# Mutating a nanobody against an activator of HSP90 ATPase

The starting design is a 115-residue nanobody with no reliably predicted position on its target, an Activator of HSP90 ATPase 1 family protein from Saprospiraceae. All structures and binding changes here are computed predictions, not laboratory observations.

Target sequence: MARKQIKLEYIFRASPAIIYTFVTTPECLVRWYCDDVDITGEVYTFIWSNHGEIAYMIDDIEEERVRYKWKNASENEYLEFRIFKADITNETIMEIIDFCDEDEVQETTDLWNTLMVDLKKESGG

Starting nanobody: QLQLVESGGGLVQAGGSMRLSCAASRNIIKNRMGWHRQAPGKQRELVARILVGSTSYADSVKGRFTISRDNTKNTVYLQMNSLKVEDTAVYYCAARVISPGEWYWGQGTQVTVSS

Computed backbone of the complex, before any changes:
């Protein structure tokens, strides 16, 4: 099955710094993304239903870009959040870059839409 | 720890029907849920998958099998109709949250289709 990059965009009322916190800190991640997070150095273990998925967090531009490199993914795949202000509205935009099988694109998009409902609620809009 | 417990397997005549159930020990609303099967000497293969109302099926079972879920009971079902001898396998309930996240598995239930 061919692997596809997907790129999604969401708008928030919260500041970029707040959204950055929601995609990087355990206290915030557990409110929308996962059940628990263990961090050892740069290694994140995201826990769903007591099953952990390991990623290496790379933050090369604080409050603007966060990349999670999954241990079990191919070298060219990752989960990335890009956070910035919209030019005209001054709202916060978050772009999500993710990868999935070609036949999972709609399902993966639906999952992100569901997660973003929670993130918008928890971060104030 | 999430536990997945399959039930409903057994022996059935070709052309018959069977319904498998998978009880999850906690909320699975954000989980991609699936049924996989492994026939003797074969690799485990995806049979059906469900996430947020979207379903997908292996070509070999399209039109014969239906996956469904009841989120209030944390349960996933596989309705299998028009069963064939080649459907004989151990059927596993599975869950996954992210891609490329790993599937985590139940214990499996044997389905045997006799001619």

Numbering runs sequentially along each chain, without an antibody scheme. Each round mutates the incumbent, the best nanobody so far, in its binding loops (CDR1, CDR2 and CDR3).

## Round 1: lysine in place of Arg49, alanine in place of Val97, proline in place of Glu102

What comes of changing CDR2 and CDR3 together? Predicted binding is about the same. Neither design docks convincingly, so there are no contacts to compare, and the start remains the incumbent.

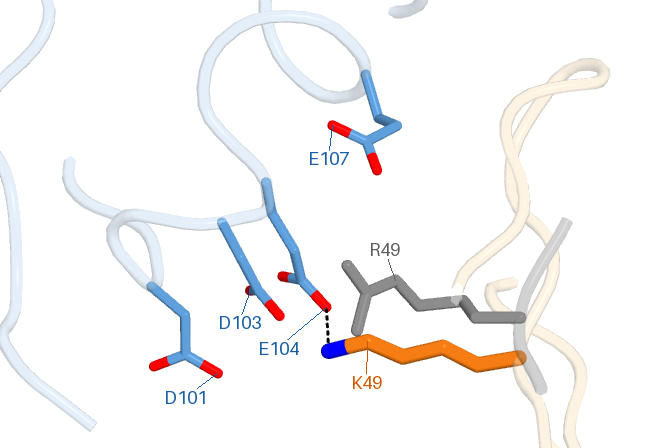
Lysine (new, orange) in place of Arg49 (old, gray), with target Asp103 and Glu104 (blue). Each close-up shows one of several predicted models, with close polar atoms joined by dashes; the discussion ignores those that don't recur across predictions.

## Round 2: histidine in place of Gly101

How does CDR3 take a ring where it had no side chain? The variant underperforms in silico. Glycine's flexibility may matter, but no dependable structure supports an explanation.

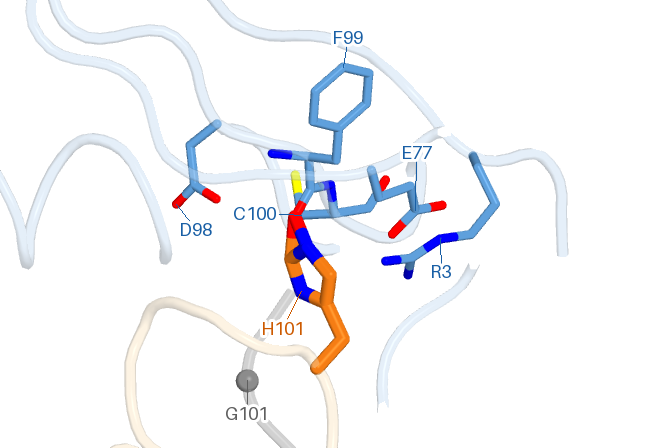
Histidine in place of Gly101, superimposed, with target Arg3 and Phe99.

## Round 3: arginine in place of Lys30, glycine in place of Ile98, proline in place of Glu102

What if CDR1 keeps its charge while CDR3 is remodelled? The result is a predicted loss. Placement stays uncertain, and no single mutation can be blamed.

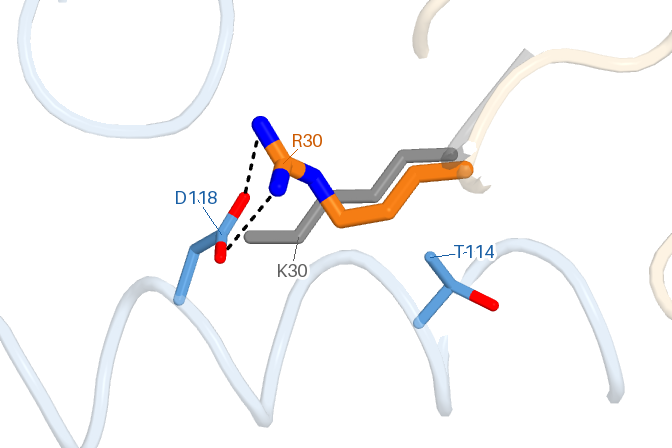
Arginine in place of Lys30, superimposed, with target Thr114 and Asp118.

## Round 4: aspartate in place of Asn31, arginine in place of Gly101, tyrosine in place of Glu102

What does redistributing charge across CDR1 and CDR3 do? Predicted binding is weaker, with no trustworthy contacts to say why.

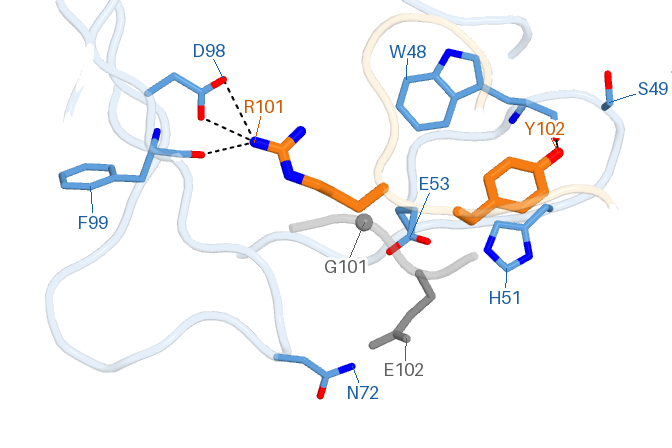
Arginine and tyrosine in place of Gly101 and Glu102, with target Trp48 and Glu53.

## Round 5: histidine in place of Arg26, glutamine in place of Asn27, lysine in place of Arg49

How do these polar exchanges in CDR1 and CDR2 fare? The variant outperforms the start in silico and becomes the incumbent.

A credible interface now appears. Binder His26 rests against target loop residues Ser49 and Asn50, hydrogen bonding to the latter, while Gln27 makes a backbone hydrogen bond to Ser49. Binder Lys49 offers its positive charge to target Asp103 and Glu104, forming salt bridges. The credit is shared, since no mutation is isolated and the same lysine was part of round 1's tie.

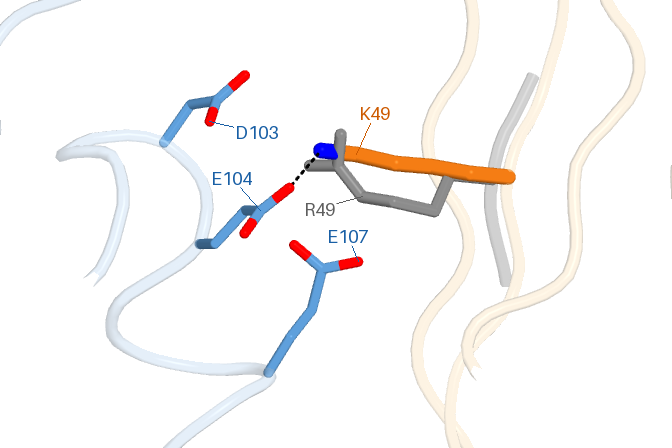
Lysine in place of Arg49, with target Asp103, Glu104 and Glu107.

## Round 6: valine in place of Gln27, arginine in place of Lys49, tyrosine in place of Arg96

What follows from a mutation in every loop? Predicted binding is far weaker, and the docking becomes unreliable. In the incumbent, Lys49 and Arg96 both form salt bridges with target Glu104. Tyrosine removes one of those charges, a plausible cause, though the other mutations may contribute.

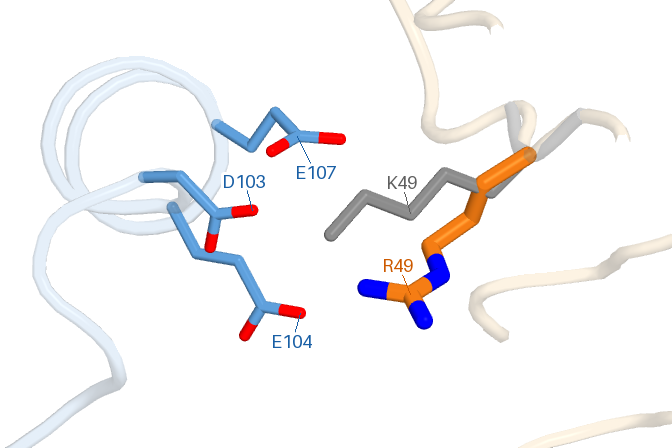
Arginine in place of Lys49, superimposed, with target Asp103, Glu104 and Glu107.

## Round 7: arginine in place of His26, asparagine in place of Gln27, isoleucine in place of Arg32

How does CDR1 fare with two starting residues restored and a hydrophobic one introduced? It is inferior by the score. The incumbent's contacts with target Ser49 and Asn50 can no longer be traced, and isoleucine cannot reproduce Arg32's salt bridge to target Glu104. Either change could matter.

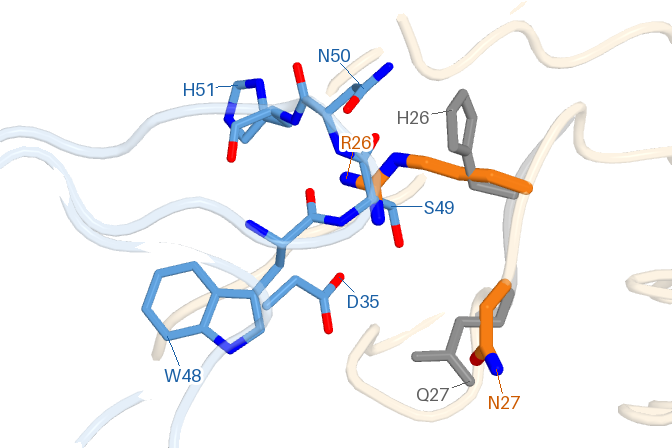
Arginine and asparagine in place of His26 and Gln27, superimposed, with target Ser49 and Asn50.

## Round 8: threonine in place of Ile98

What does a smaller, polar residue do at this CDR3 position? It brings a predicted loss. Like isoleucine, threonine lies against target Trp48, Glu53 and Trp70, and its neighbours Val97 and Ser99 even gain contacts. The tryptophan rings probably favor isoleucine's larger nonpolar surface: keeping the same partners need not preserve the fit.

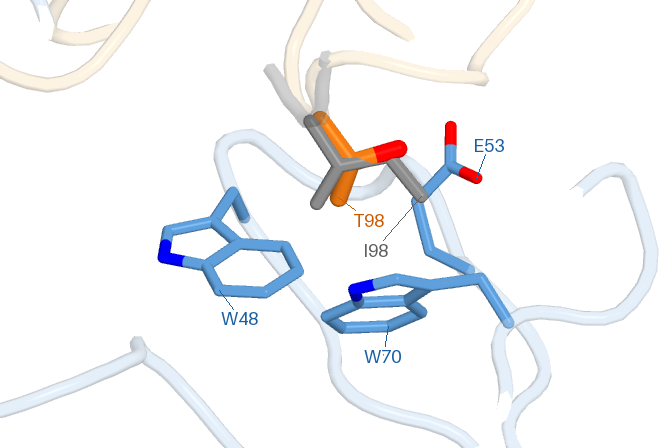
Threonine in place of Ile98, with target Trp48, Glu53 and Trp70.

## Round 9: tyrosine in place of Arg32

How does an aromatic ring compare with a charge in CDR1? It underperforms badly in silico. Arg32 pairs with target Glu104, whereas the tyrosine variant finds no settled position. Together with round 7, this suggests that the acidic patch needs a positive partner here.

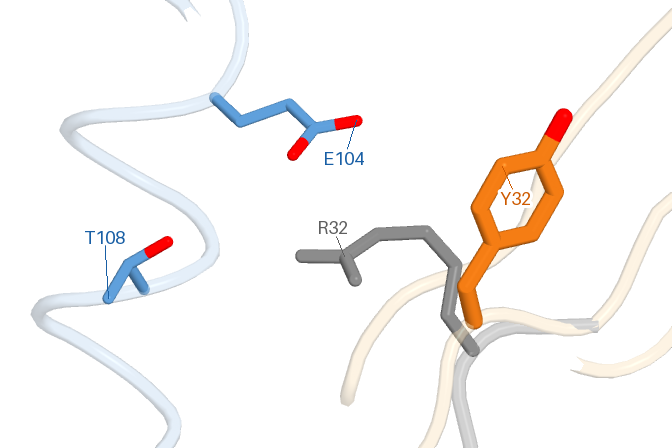
Tyrosine in place of Arg32, superimposed, with target Glu104 and Thr108.

## Round 10: glutamate in place of Ser99

What happens when CDR3 gains an acid? The predicted loss is large. Ser99 hydrogen bonds to target Arg3 and nestles against Cys100; with glutamate, the complex is uncertain. Although it could pair with arginine, glutamate may be too long, or repelled by the target's nearby acids.

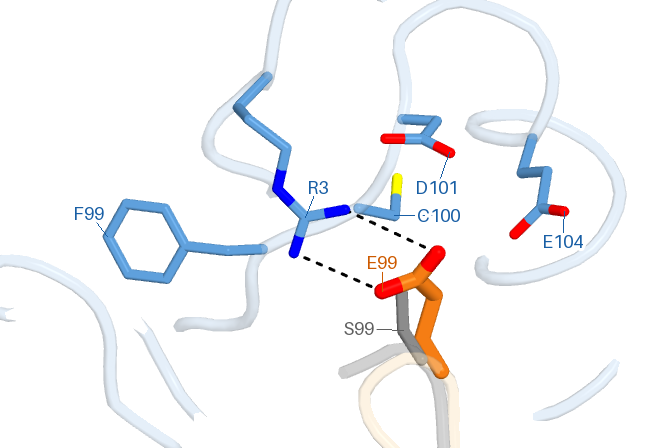
Glutamate in place of Ser99, with target Arg3, Asp101 and Glu104.

## Round 11: phenylalanine in place of Ser99

How does an uncharged ring do at the same spot? It is inferior to the incumbent by the score. Phenylalanine lacks serine's hydroxyl for bonding to target Arg3, and the docking is again doubtful. Both replacements suggest a site suited to something small and polar.

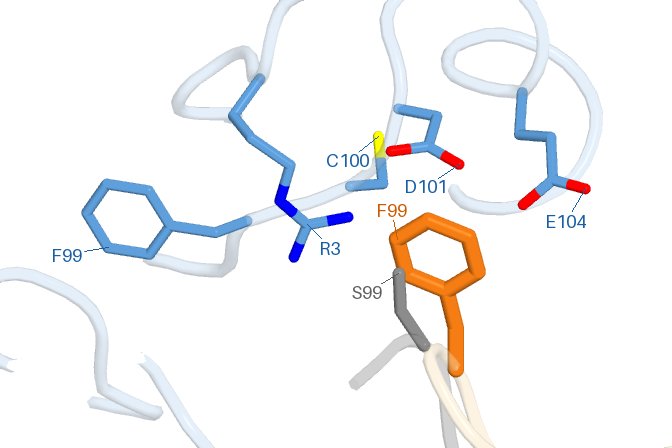
Phenylalanine in place of Ser99, with target Arg3 and Cys100.

## Round 12: phenylalanine in place of His26

What does exchanging rings in CDR1 do? Predicted binding is essentially unchanged, so histidine stays. Phenylalanine only grazes target Ser49, giving up Asn50, and Gln27 loses its backbone hydrogen bond. New contacts may compensate: binder Leu2 meets target His51, and binder Lys30 reaches target Leu111 and Asp118.

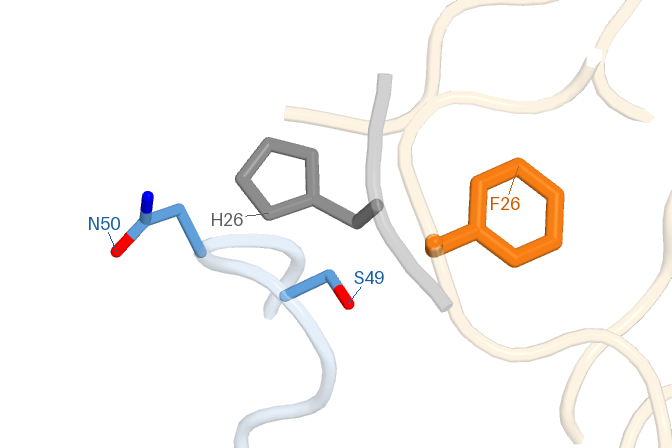
Phenylalanine in place of His26, with target Ser49 and Asn50.

## Round 13: proline in place of Gly101

How does a stiffer CDR3 perform? Predicted binding is much weaker. Gly101 merely brushes target Glu53, so direct contact hardly explains why the variant cannot be placed. As histidine also fared poorly in round 2, the loop may need glycine's small size or backbone freedom.

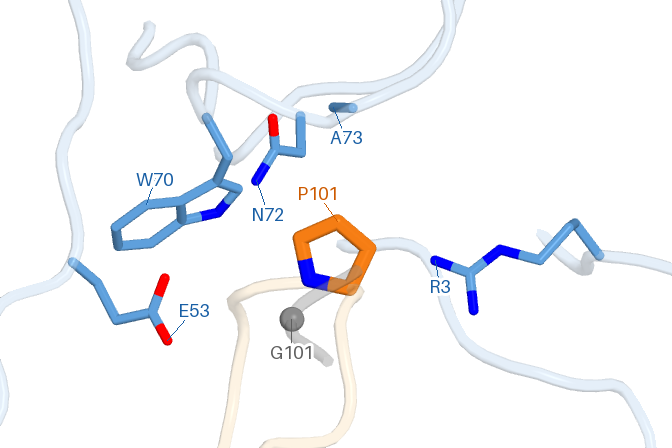
Proline in place of Gly101, with target Glu53 and Trp70.

## Round 14: glycine in place of Ile98

What if this CDR3 side chain is removed? The variant underperforms in silico and has no dependable docking. Glycine offers no side chain to cover target Trp48 and Trp70, supporting the inference from threonine that nonpolar bulk matters here.

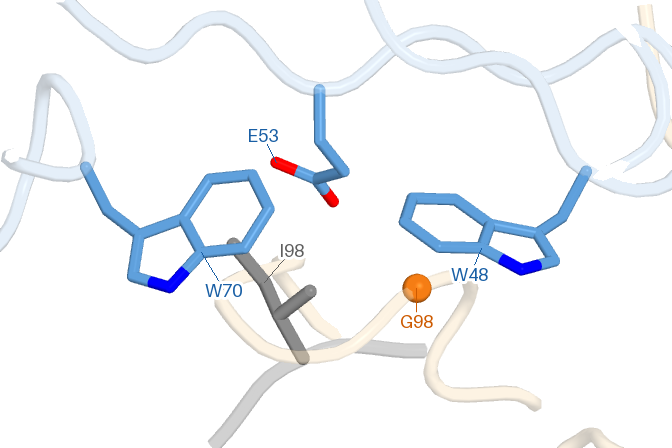
Glycine in place of Ile98, superimposed, with target Trp48, Glu53 and Trp70.

## Round 15: isoleucine in place of Asn31

What comes of trading a CDR1 amide for a branched hydrocarbon? The predicted gain is large, making this the incumbent.

Both residues scarcely reach target Ser49, so their own contacts do not explain it. Elsewhere, binder Arg32 gains a salt bridge to target Glu107, Leu51 meets target Leu111, and Ser99 hydrogen bonds to the backbone of target Phe99. Meanwhile, His26 loses its hydrogen bond to target Asn50, and Ser99 leaves target Cys100. Isoleucine may act indirectly, by reseating the loops.

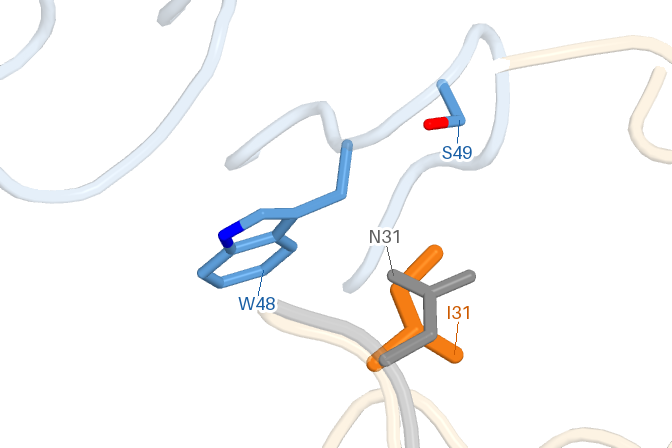
Isoleucine in place of Asn31, with target Trp48 and Ser49.

## Round 16: leucine in place of Val52

What does an extra carbon in CDR2 do? The variant is superior by the score and is kept. Valine touches target Leu111, while leucine also reaches Asp110, probably covering the helix more fully. Binder Lys30 now lies against Leu111 too, and Ser99 regains target Cys100, although hydrogen bonds from Lys30 to the target's Trp32 backbone and from Ser54 to target Asp110 disappear.

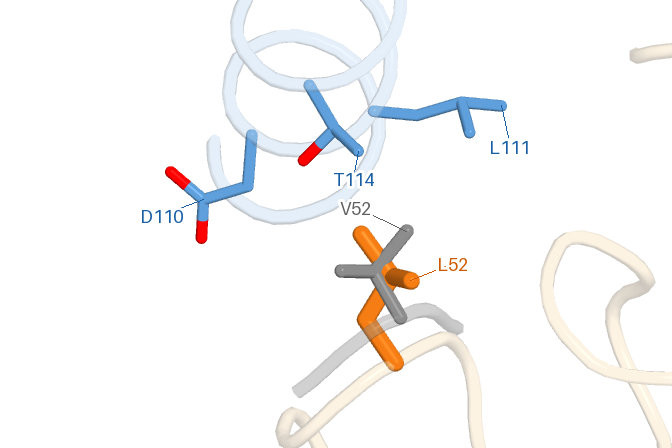
Leucine in place of Val52, with target Asp110, Leu111 and Thr114.

## The final design

The round 16 variant is the best overall and far outperforms the start in silico, with a confidently modelled interface. It carries forward His26, Gln27, Ile31, Lys49 and Leu52.

Final nanobody: QLQLVESGGGLVQAGGSMRLSCAASHQIIKIRMGWHRQAPGKQRELVAKILLGSTSYADSVKGRFTISRDNTKNTVYLQMNSLKVEDTAVYYCAARVISPGEWYWGQGTQVTVSS

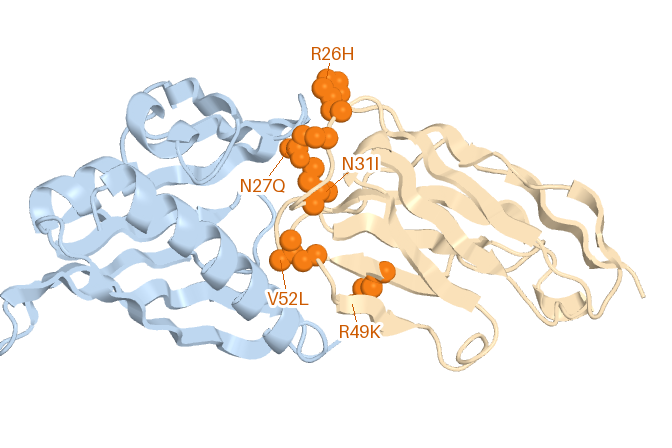
The final complex, with the target pale blue, the binder pale orange and side chains differing from the start as orange spheres.

## What this target wants

The predictions favor positive side chains at binder positions 32, 49 and 96, converging on target Glu104 and reaching Asp103 and Glu107. Along the adjoining helix, they favor leucines at binder positions 51 and 52 over target Leu111, with binder Lys30 pairing with target Asp118.

In CDR3, they favor nonpolar Ile98 against target Trp48 and Trp70, flanked by Val97 and Pro100, with small, polar Ser99 facing target Arg3 and glycine at 101. In CDR1, isoleucine is preferred to asparagine at 31 despite little direct contact, while position 26 accepts histidine or phenylalanine.

For predicted binding, avoid removing the positive charges around target Glu104, shrinking binder Ile98, putting bulk or an acid at 99, or replacing Gly101.